# Fitting a minibinder to a basic surface of Protein SprT-like

A surface crowded with arginine and lysine poses an awkward chemical problem. Its charges invite acidic partners, but water competes for every polar group, and the hydrocarbon stems of those side chains also offer places to pack. This site on Protein SprT-like added aromatic residues and an exposed strand edge, all to be met by a 94-residue minibinder. Every structure here was computed, and each change in binding reflects how a prediction model rated the variant's interface, with nothing measured.

Target sequence: MKLPSDIELFELVDKLSLTYFNKHFIDKVYFNTRLRTTGGRYLPSKRVIELNPKYVLESNKEEFYGIIKHELCHYHLHIEGKGYKHGDRDFKELLKATGSPRHCSPLPSQQREYRYKYQCIQCGFVYKRVRKVNMRKYRCGKCRGSLKEI

Starting binder sequence: GVKYINPYGEELAELQDEFIKKAKDVADSDEDPEELADKLEDMLEKAANNEAGLKKFEARMKKFLAKQNPKMRALGKKYMPKFQKLLKKMIAVQ

Computed backbone of the complex, before any changes:
């Protein structure tokens, strides 16, 4: 999926706001490349929605739209003077009413993938690792035994 | 020379990921989730290598959490003993 322009992003957010909230979005939205661990955030003091562009580049339309709808729940409740934080009943009810997700799925780039497994031949302890281990340099930290790949 | 794989390293990483996931759920919308993740990683790194670092971990974590909303502080209080127990195990095998 291609990254929308600033104008296309605003129009998308406003379209989703009308479709699911029956209200216009009239403030600012933009991509923030520094977001790593979240799909987006709503900044109440600035009335700004920030979105993680990796959810366009590494994910799908449904996931990205879900993130936008989640932030719109914060936005609309905040400007209406209602409970807009994750723990507030107003927020939970609006998420449910609009079919907006509470959490975004982890991106491939955000997940630990344990591609390698090793077992100590002495004590049997199993190590899961993201990166390949040099078994000539490394021994079991539990018992000092040699490792084998399994 | 010969090096040793810490048997608790992956478990610590998974506990860290679990905490961050729950922390994002209770964070205010204007809080910086990247700062939270970065500060936690730094505190854990400093605590995992030696007993002196471990002894400072509780104070460092409490100081960080004091700046957070009450739900975040409660979550941190729930996870503090879990981190301490695991860090102690990591140090003990070194």
């Amino acid at each position: 999926m291609k990254l929308p322009s600033d104008i296309e992003l605003f129009e998308l957010v406003d379209k989703l706001s009308l479709t699911y909230f029956n209200k216009h979005f009239i403030d600012k939205v933009y991509f923030n490349t520094r977001l790593r661990t979240t799909g987006g955030r709503y900044l109440p003091s600035k009335r700004v929605i920030e979105l993680n562009p990796k959810y366009v580049l590494e994910s799908n339309k449904e996931e990205f739209y879900g993130i936008i709808k989640h932030e719109l729940c914060h936005y609309h409740l905040h400007i209406e003077g209602k409970g807009y934080k994750h723990g507030d009943r107003d927020f939970k009810e609006l998420l449910k009413a609009t079919g907006s997700p509470r959490h975004c799925s982890p991106l491939p780039s955000q997940q630990r993938e344990y591609r390698y497994k090793y077992q100590c031949i002495q004590c049997g302890f199993v190590y899961k690792r993201v990166r390949k281990v040099n078994m000539r340099k490394y021994r079991c930290g539990k018992c000092r035994g040699s490792l084998k790949e399994i | 020379g010969v090096k040793y794989i810490n048997p608790y390293g992956e478990e610590l990483a998974e506990l860290q990921d679990e905490f961050i996931k729950k922390a994002k759920d209770v964070a205010d919308s204007d809080e910086d989730p990247e700062e939270l993740a970065d500060k936690l990683e730094d505190m854990l790194e400093k605590a995992a290598n030696n007993e002196a670092g471990l002894k400072k971990f509780e104070a460092r974590m409490k100081k960080f959490l004091a700046k957070q909303n009450p739900k975040m502080r409660a979550l941190g209080k729930k996870y503090m003993p879990k981190f301490q127990k695991l860090l102690k195990k990591m140090i003990a095998v070194q």

At the start, the binder's short N-terminal strand paired with the target's backbone at K137, R139 and G141. After a loop, its first helix ran past target R129, K128 and R112, and its second helix lay against the target loop from L35 to T38. Each candidate was made from the best design so far, called the working design, and compared with it.

## The helices and the N-terminal segment

The first candidate combined Y8D in the binder's first helix with D32R in its second. Y8 had no stable contact, and D32 only grazed target R41. The calculation disfavored the pair. Neither new residue held a contact. Although binder N6 and Q16 gained hydrogen bonds, the second helix lost packing on target P44 and T38 and a hydrogen bond to the R36 backbone. An arginine near target R41 may have unsettled that helix, but its effect could not be separated from that of Y8D.

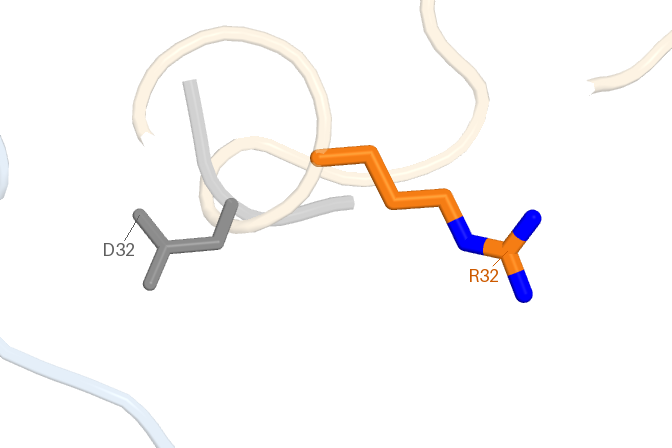
D32R, with the old binder laid onto the new pose and no target residue near enough to draw; close-ups show old side chains in gray, new ones in orange and target residues in blue. Here and below, any dashes link polar atoms that lie close in one sampled model; the discussion ignores those that don't recur across predictions.

The mutation P7A altered the loop after the binder's strand, where proline rested against target F125, Y127, G141 and K142. It was strongly disfavored, and the model could no longer place the binder with confidence. A lone methyl group probably covered too little of this aromatic patch.

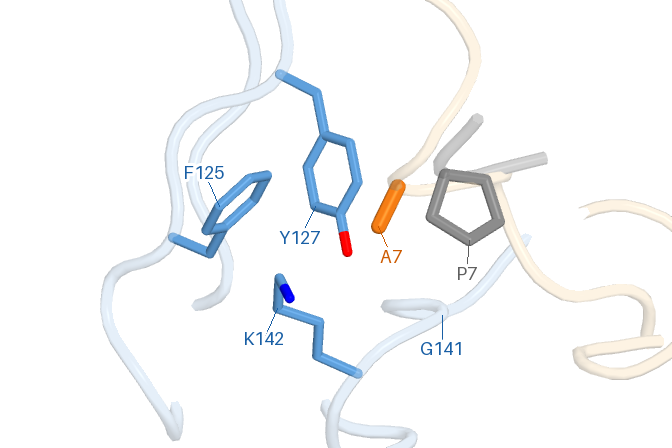
P7A beside target F125, Y127, G141 and K142.

Y4R, I5V, D32Y and D38F came together. In the binder's strand, Y4 lay on target R139, C140 and R144, and I5 packed among Y127, V133, Y138 and L147. Binder D32 brushed target R41, and D38 formed a salt bridge with target R36. The calculation went heavily against this candidate and gave no reliable pose. Placing arginine among arginines, shrinking a packed side chain and removing a salt bridge were all plausible costs.

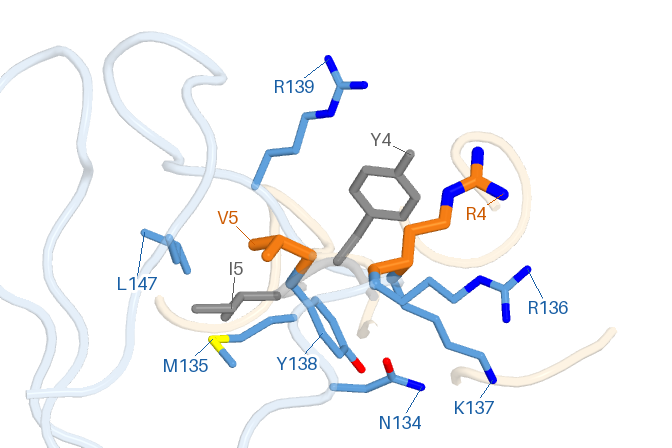
I5V and Y4R with target residues including K137, Y138, R139 and L147.

Another candidate carried P7F, E14S and K71F. Besides the proline on the aromatic patch, it replaced a first-helix glutamate that bonded to target Y114 and K128, and a fourth-helix lysine that scarcely reached target G87. It too was strongly disfavored, with no dependable placement. Phenylalanine may have been the wrong shape for the patch, although losing the glutamate's salt bridge could also have mattered.

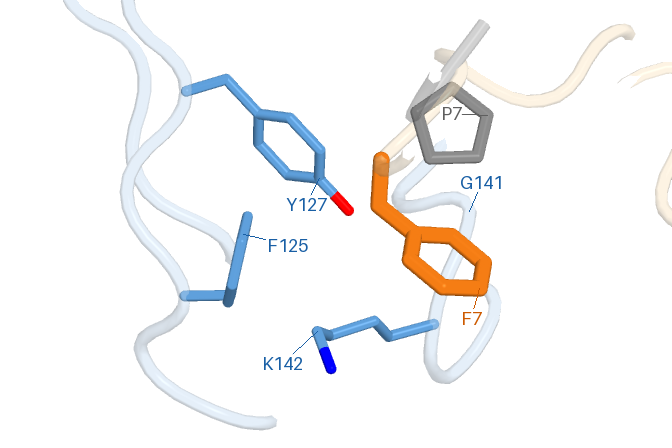
P7F against target F125, Y127, G141 and K142.

## Along the first helix

V2T changed a binder residue that packed on target R139, while D25E lengthened a first-helix aspartate that paired with target R102 and touched H103. The calculation was indifferent, and the working design stayed. Threonine, similar in shape to valine, kept the R139 contact, whereas E25 found no lasting partner. The salt bridge was apparently dispensable, or was offset by new contacts from binder N6 and V93.

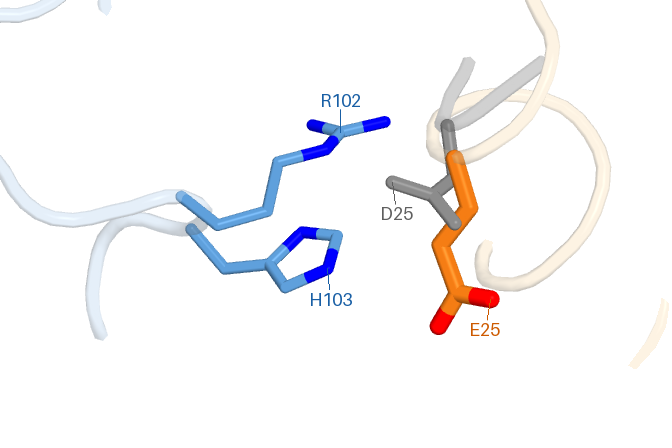
D25E near target R102 and H103.

G9Q and A13L lay a turn apart on the first helix. G9 had no persistent contact, and A13 just reached target R112. The calculation favored this candidate, which became the working design. Q9 now packed on target R129 and L13 on R112. The longer side chains likely reached the stems of these arginines, and replacing glycine may have steadied the helix, though neither mutation was tried alone.

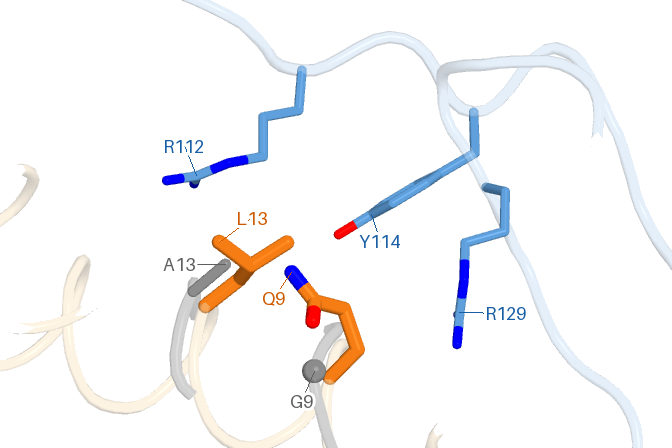
A13L and G9Q with target R112, Y114 and R129.

## The strand and its surroundings

K3N, I5T and D28P were introduced together. Binder K3 and I5 both hydrogen-bonded to the target's backbone, with K3 packing on target Y138 and I5 now on Y127, R129, V133, C140 and L147. Binder D28, in the loop between the first two helices, formed a salt bridge with target K85. The combination was sharply disfavored and yielded no trustworthy pose. Threonine would have brought a hydroxyl into a largely nonpolar pocket, while proline removed a charge and constrained the loop; either might have contributed.

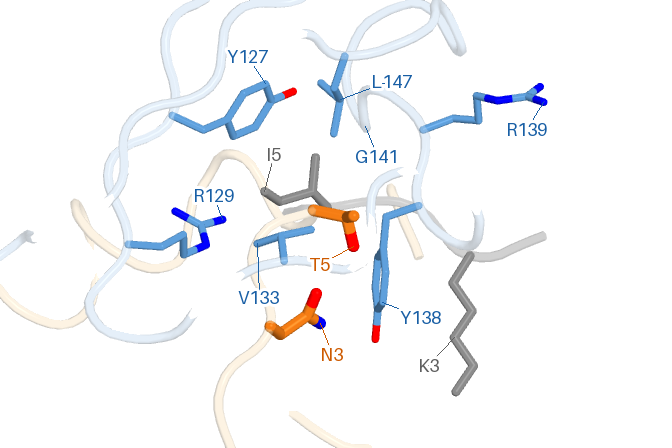
I5T and K3N, laid onto the earlier design's pose, with target residues including Y127, V133, Y138 and R139.

The next candidate joined I5Y, in the same pocket, to K24W and V93T. Binder K24 had a backbone hydrogen bond to target R102, and V93, in the fourth helix, touched target G141. The calculation strongly disfavored it and left the binder's position uncertain. Tyrosine may have been too large for the pocket, but the other mutations clouded that reading.

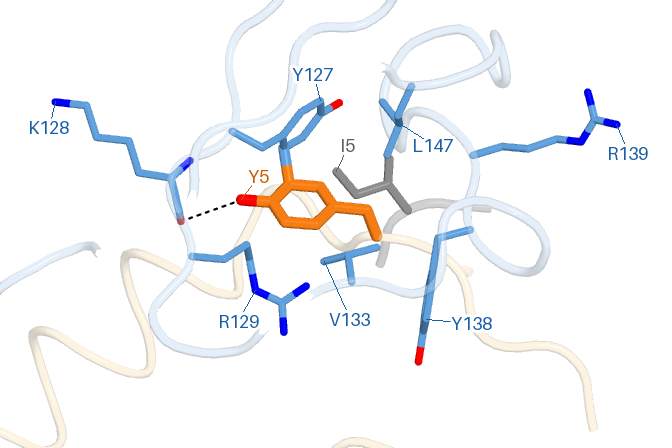
I5Y among target residues including Y127, V133, Y138 and L147.

On the second helix, E31Q replaced a residue without a regular partner, and P33K one that skimmed target T37 and T38. This pair was neither favored nor disfavored, and was not retained. K33 packed on target T38, Q31 lightly touched R41 and L43, and binder D28 gained backbone bonding to target H86. Binder D30, however, now sat near the like charge of target E71, which may have cancelled those gains.

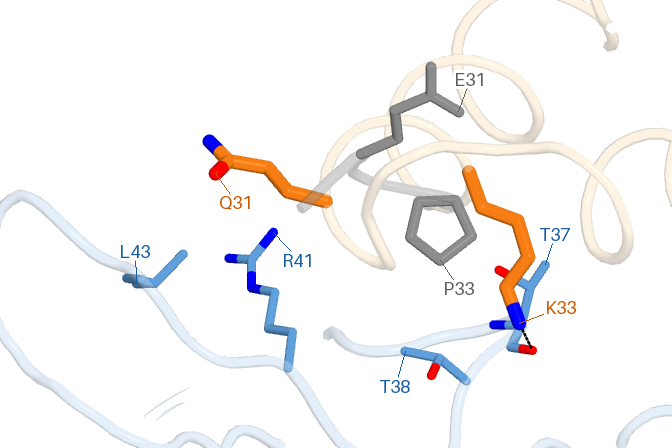
P33K and E31Q with target T37, T38, R41 and L43, the old binder laid onto the new pose.

Y4H and E10Q changed the strand tyrosine lying on target R139 and R144, and a first-helix glutamate salt-bridged to target K128. The calculation disfavored them by a wide margin. H4 packed on target G141 and R144 and hydrogen-bonded to the latter, but left R139. Q10 touched target Y114 and K128 without the salt bridge, and binder I5 lost contact with target V133 and C140. A smaller ring may have seated the strand less well, with the lost charge a second possible cause.

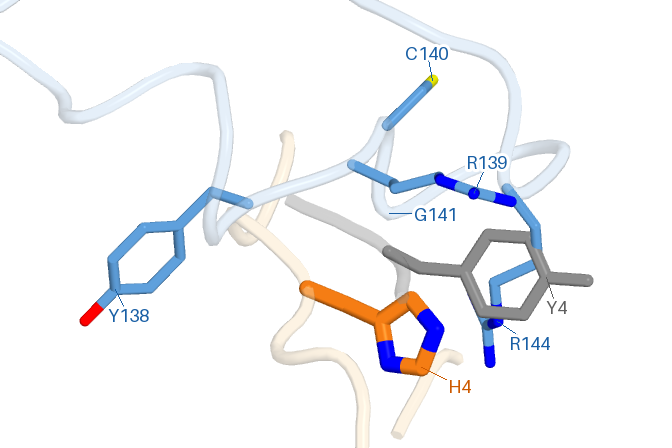
Y4H with target Y138, R139, C140, G141 and R144.

P7K, E10S and D32S replaced the proline on the aromatic patch and two binder acids, then paired with target K128 and R41 respectively. This candidate was heavily disfavored, and no convincing complex emerged. It plausibly suffered both from removing salt bridges and from setting a lysine beside target K142.

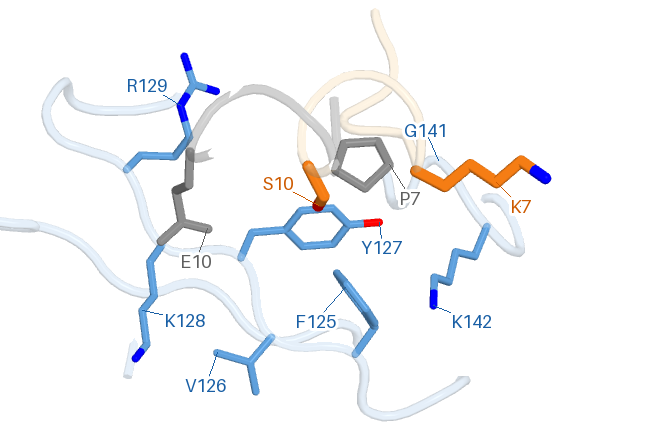
P7K and E10S with target residues including F125, Y127, K128 and K142.

I5N was paired with V93A, changing the pocket isoleucine and the valine that touched target G141. Again the calculation was strongly unfavorable, with no secure pose. Asparagine was the likelier cause, since its amide would have been costly to bury among nonpolar groups, though V93A was never tested separately.

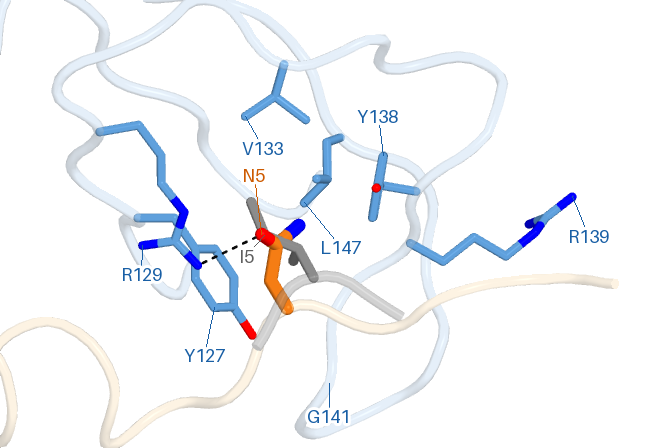
I5N with target residues including Y127, V133, Y138 and L147.

## The second helix and the target's nonpolar patches

I5L, P33L and D38N altered the pocket isoleucine, the proline grazing target T37 and T38, and the aspartate salt-bridged to target R36. The candidate was favored, and all three mutations entered the working design. L5 preserved the strand pairing and packed on target Y127, V133, Y138 and L147. L33 settled on target T37 and T38, N38 hydrogen-bonded to R36, and binder D28 gained backbone bonds to target H86. Leucine probably suited the pocket by keeping isoleucine's size and nonpolar character, but the gain could have come from the second helix instead.

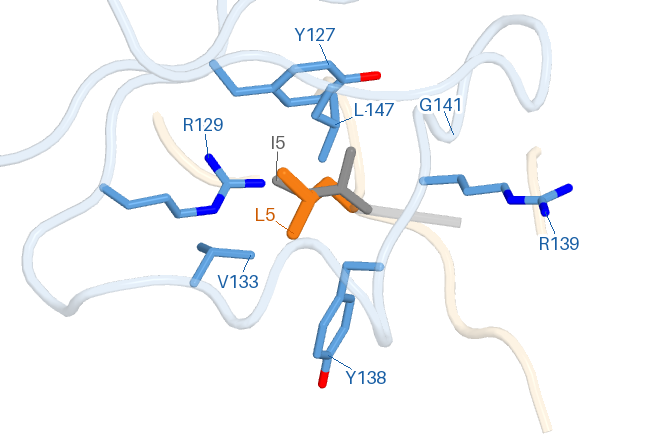
I5L with target residues including Y127, V133, Y138 and L147.

N49Q lengthened a second-helix residue that had no sustained contact with the target. The calculation registered essentially no change, and the mutation was dropped. Glutamine found no partner either, consistent with a position outside the interface.

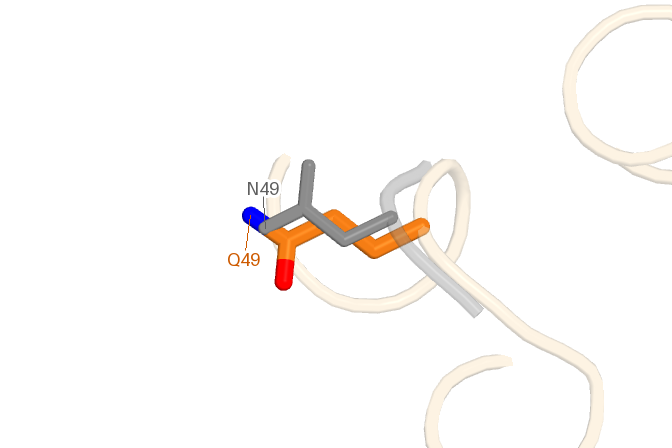
N49Q, with no target residue close enough to draw.

D30N was combined with K39M, A52E and L86I. Binder D30, in the second helix, packed on target T38 and R41 and hydrogen-bonded to H70, but lay near the negative E71; the other three positions had no stable contacts. The calculation favored the set, which was carried forward. N30 kept the packing and now hydrogen-bonded to target E71 and the G40 backbone, while binder K24 gained hydrogen bonds to target T37. Turning a repulsion into a hydrogen bond was the most direct explanation, although the other mutations may have acted through the binder's fold.

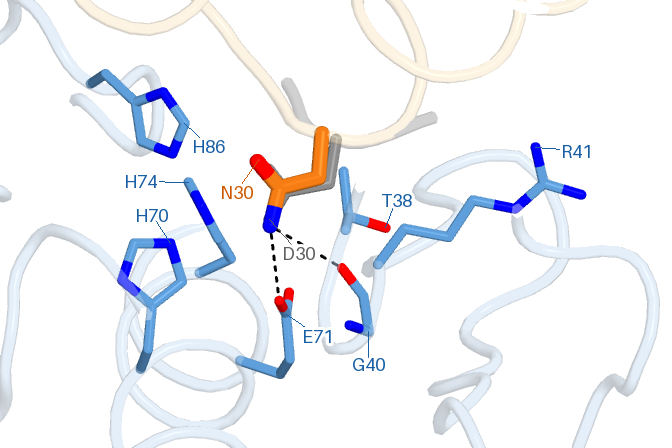
D30N with target residues including T38, G40, R41, H70 and E71.

P7I alone replaced the proline that lay on target F125, Y127, G141 and K142. It was favored by the calculation and joined the working design. I7 packed on target F125, Y127 and K142, while G141 lost its contacts with binder positions 7 and 93. The contact pattern alone did not explain the gain. A branched aliphatic chain may have fitted the aromatic surface more closely, which would also account for the poor result with alanine.

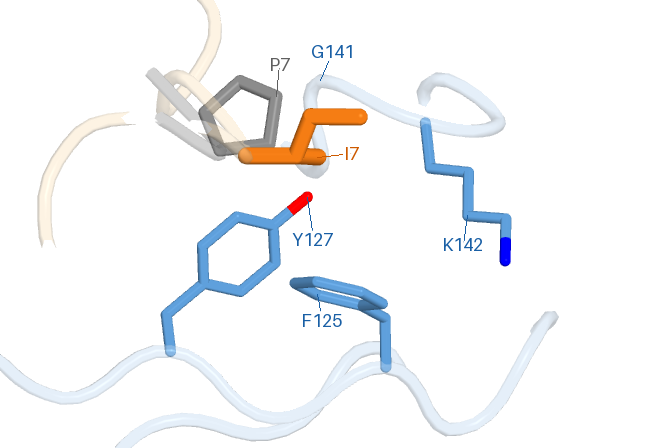
P7I against target F125, Y127, G141 and K142.

## The assembled interface

That candidate was the best overall. It carried I5L, P7I, G9Q, A13L, D30N, P33L, D38N, K39M, A52E and L86I, and the calculation favored it greatly over the start, with a confidently modelled interface.

Final binder sequence: GVKYLNIYQEELLELQDEFIKKAKDVADSNEDLEELANMLEDMLEKAANNEEGLKKFEARMKKFLAKQNPKMRALGKKYMPKFQKILKKMIAVQ

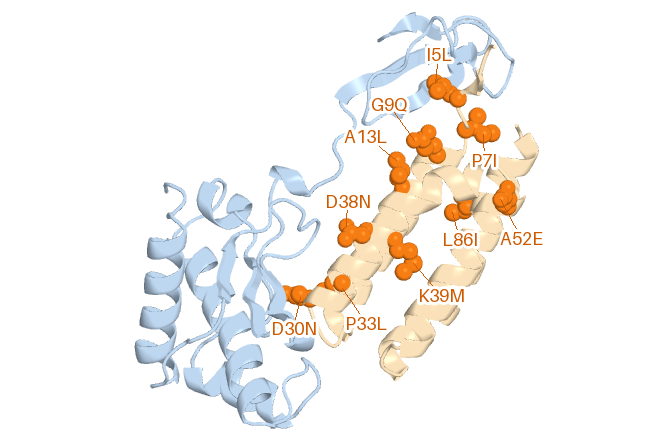
The whole final complex, with the target pale blue, the binder pale orange and side chains that differ from the start as orange spheres.

## What this target wants from a binder

The predictions favored a binder strand paired with the target's backbone at K137, R139 and G141, supported by medium-sized aliphatic side chains. Leucine or isoleucine suited binder position 5, in the pocket of target Y127, V133, Y138 and L147. Isoleucine suited position 7, over target F125 and Y127, and its advantage over proline was the only gain traced to a single mutation. Candidates with smaller, polar or aromatic replacements at either position were strongly disfavored, though most carried other mutations too. Candidates that replaced binder Y4 or E10 also fared badly, so both appeared worth keeping.

Along the helices, the favored designs packed glutamine at 9 and leucine at 13 against target R129 and R112, and kept binder D17 paired with R112. They placed leucine at 33 and glutamate at 34 against the target loop around T38, with asparagine at 30 facing target E71. Despite the target's many positive charges, the predictions did not call for acids everywhere: a neutral amide served beside target R36, and an acid near target E71 seemed best avoided.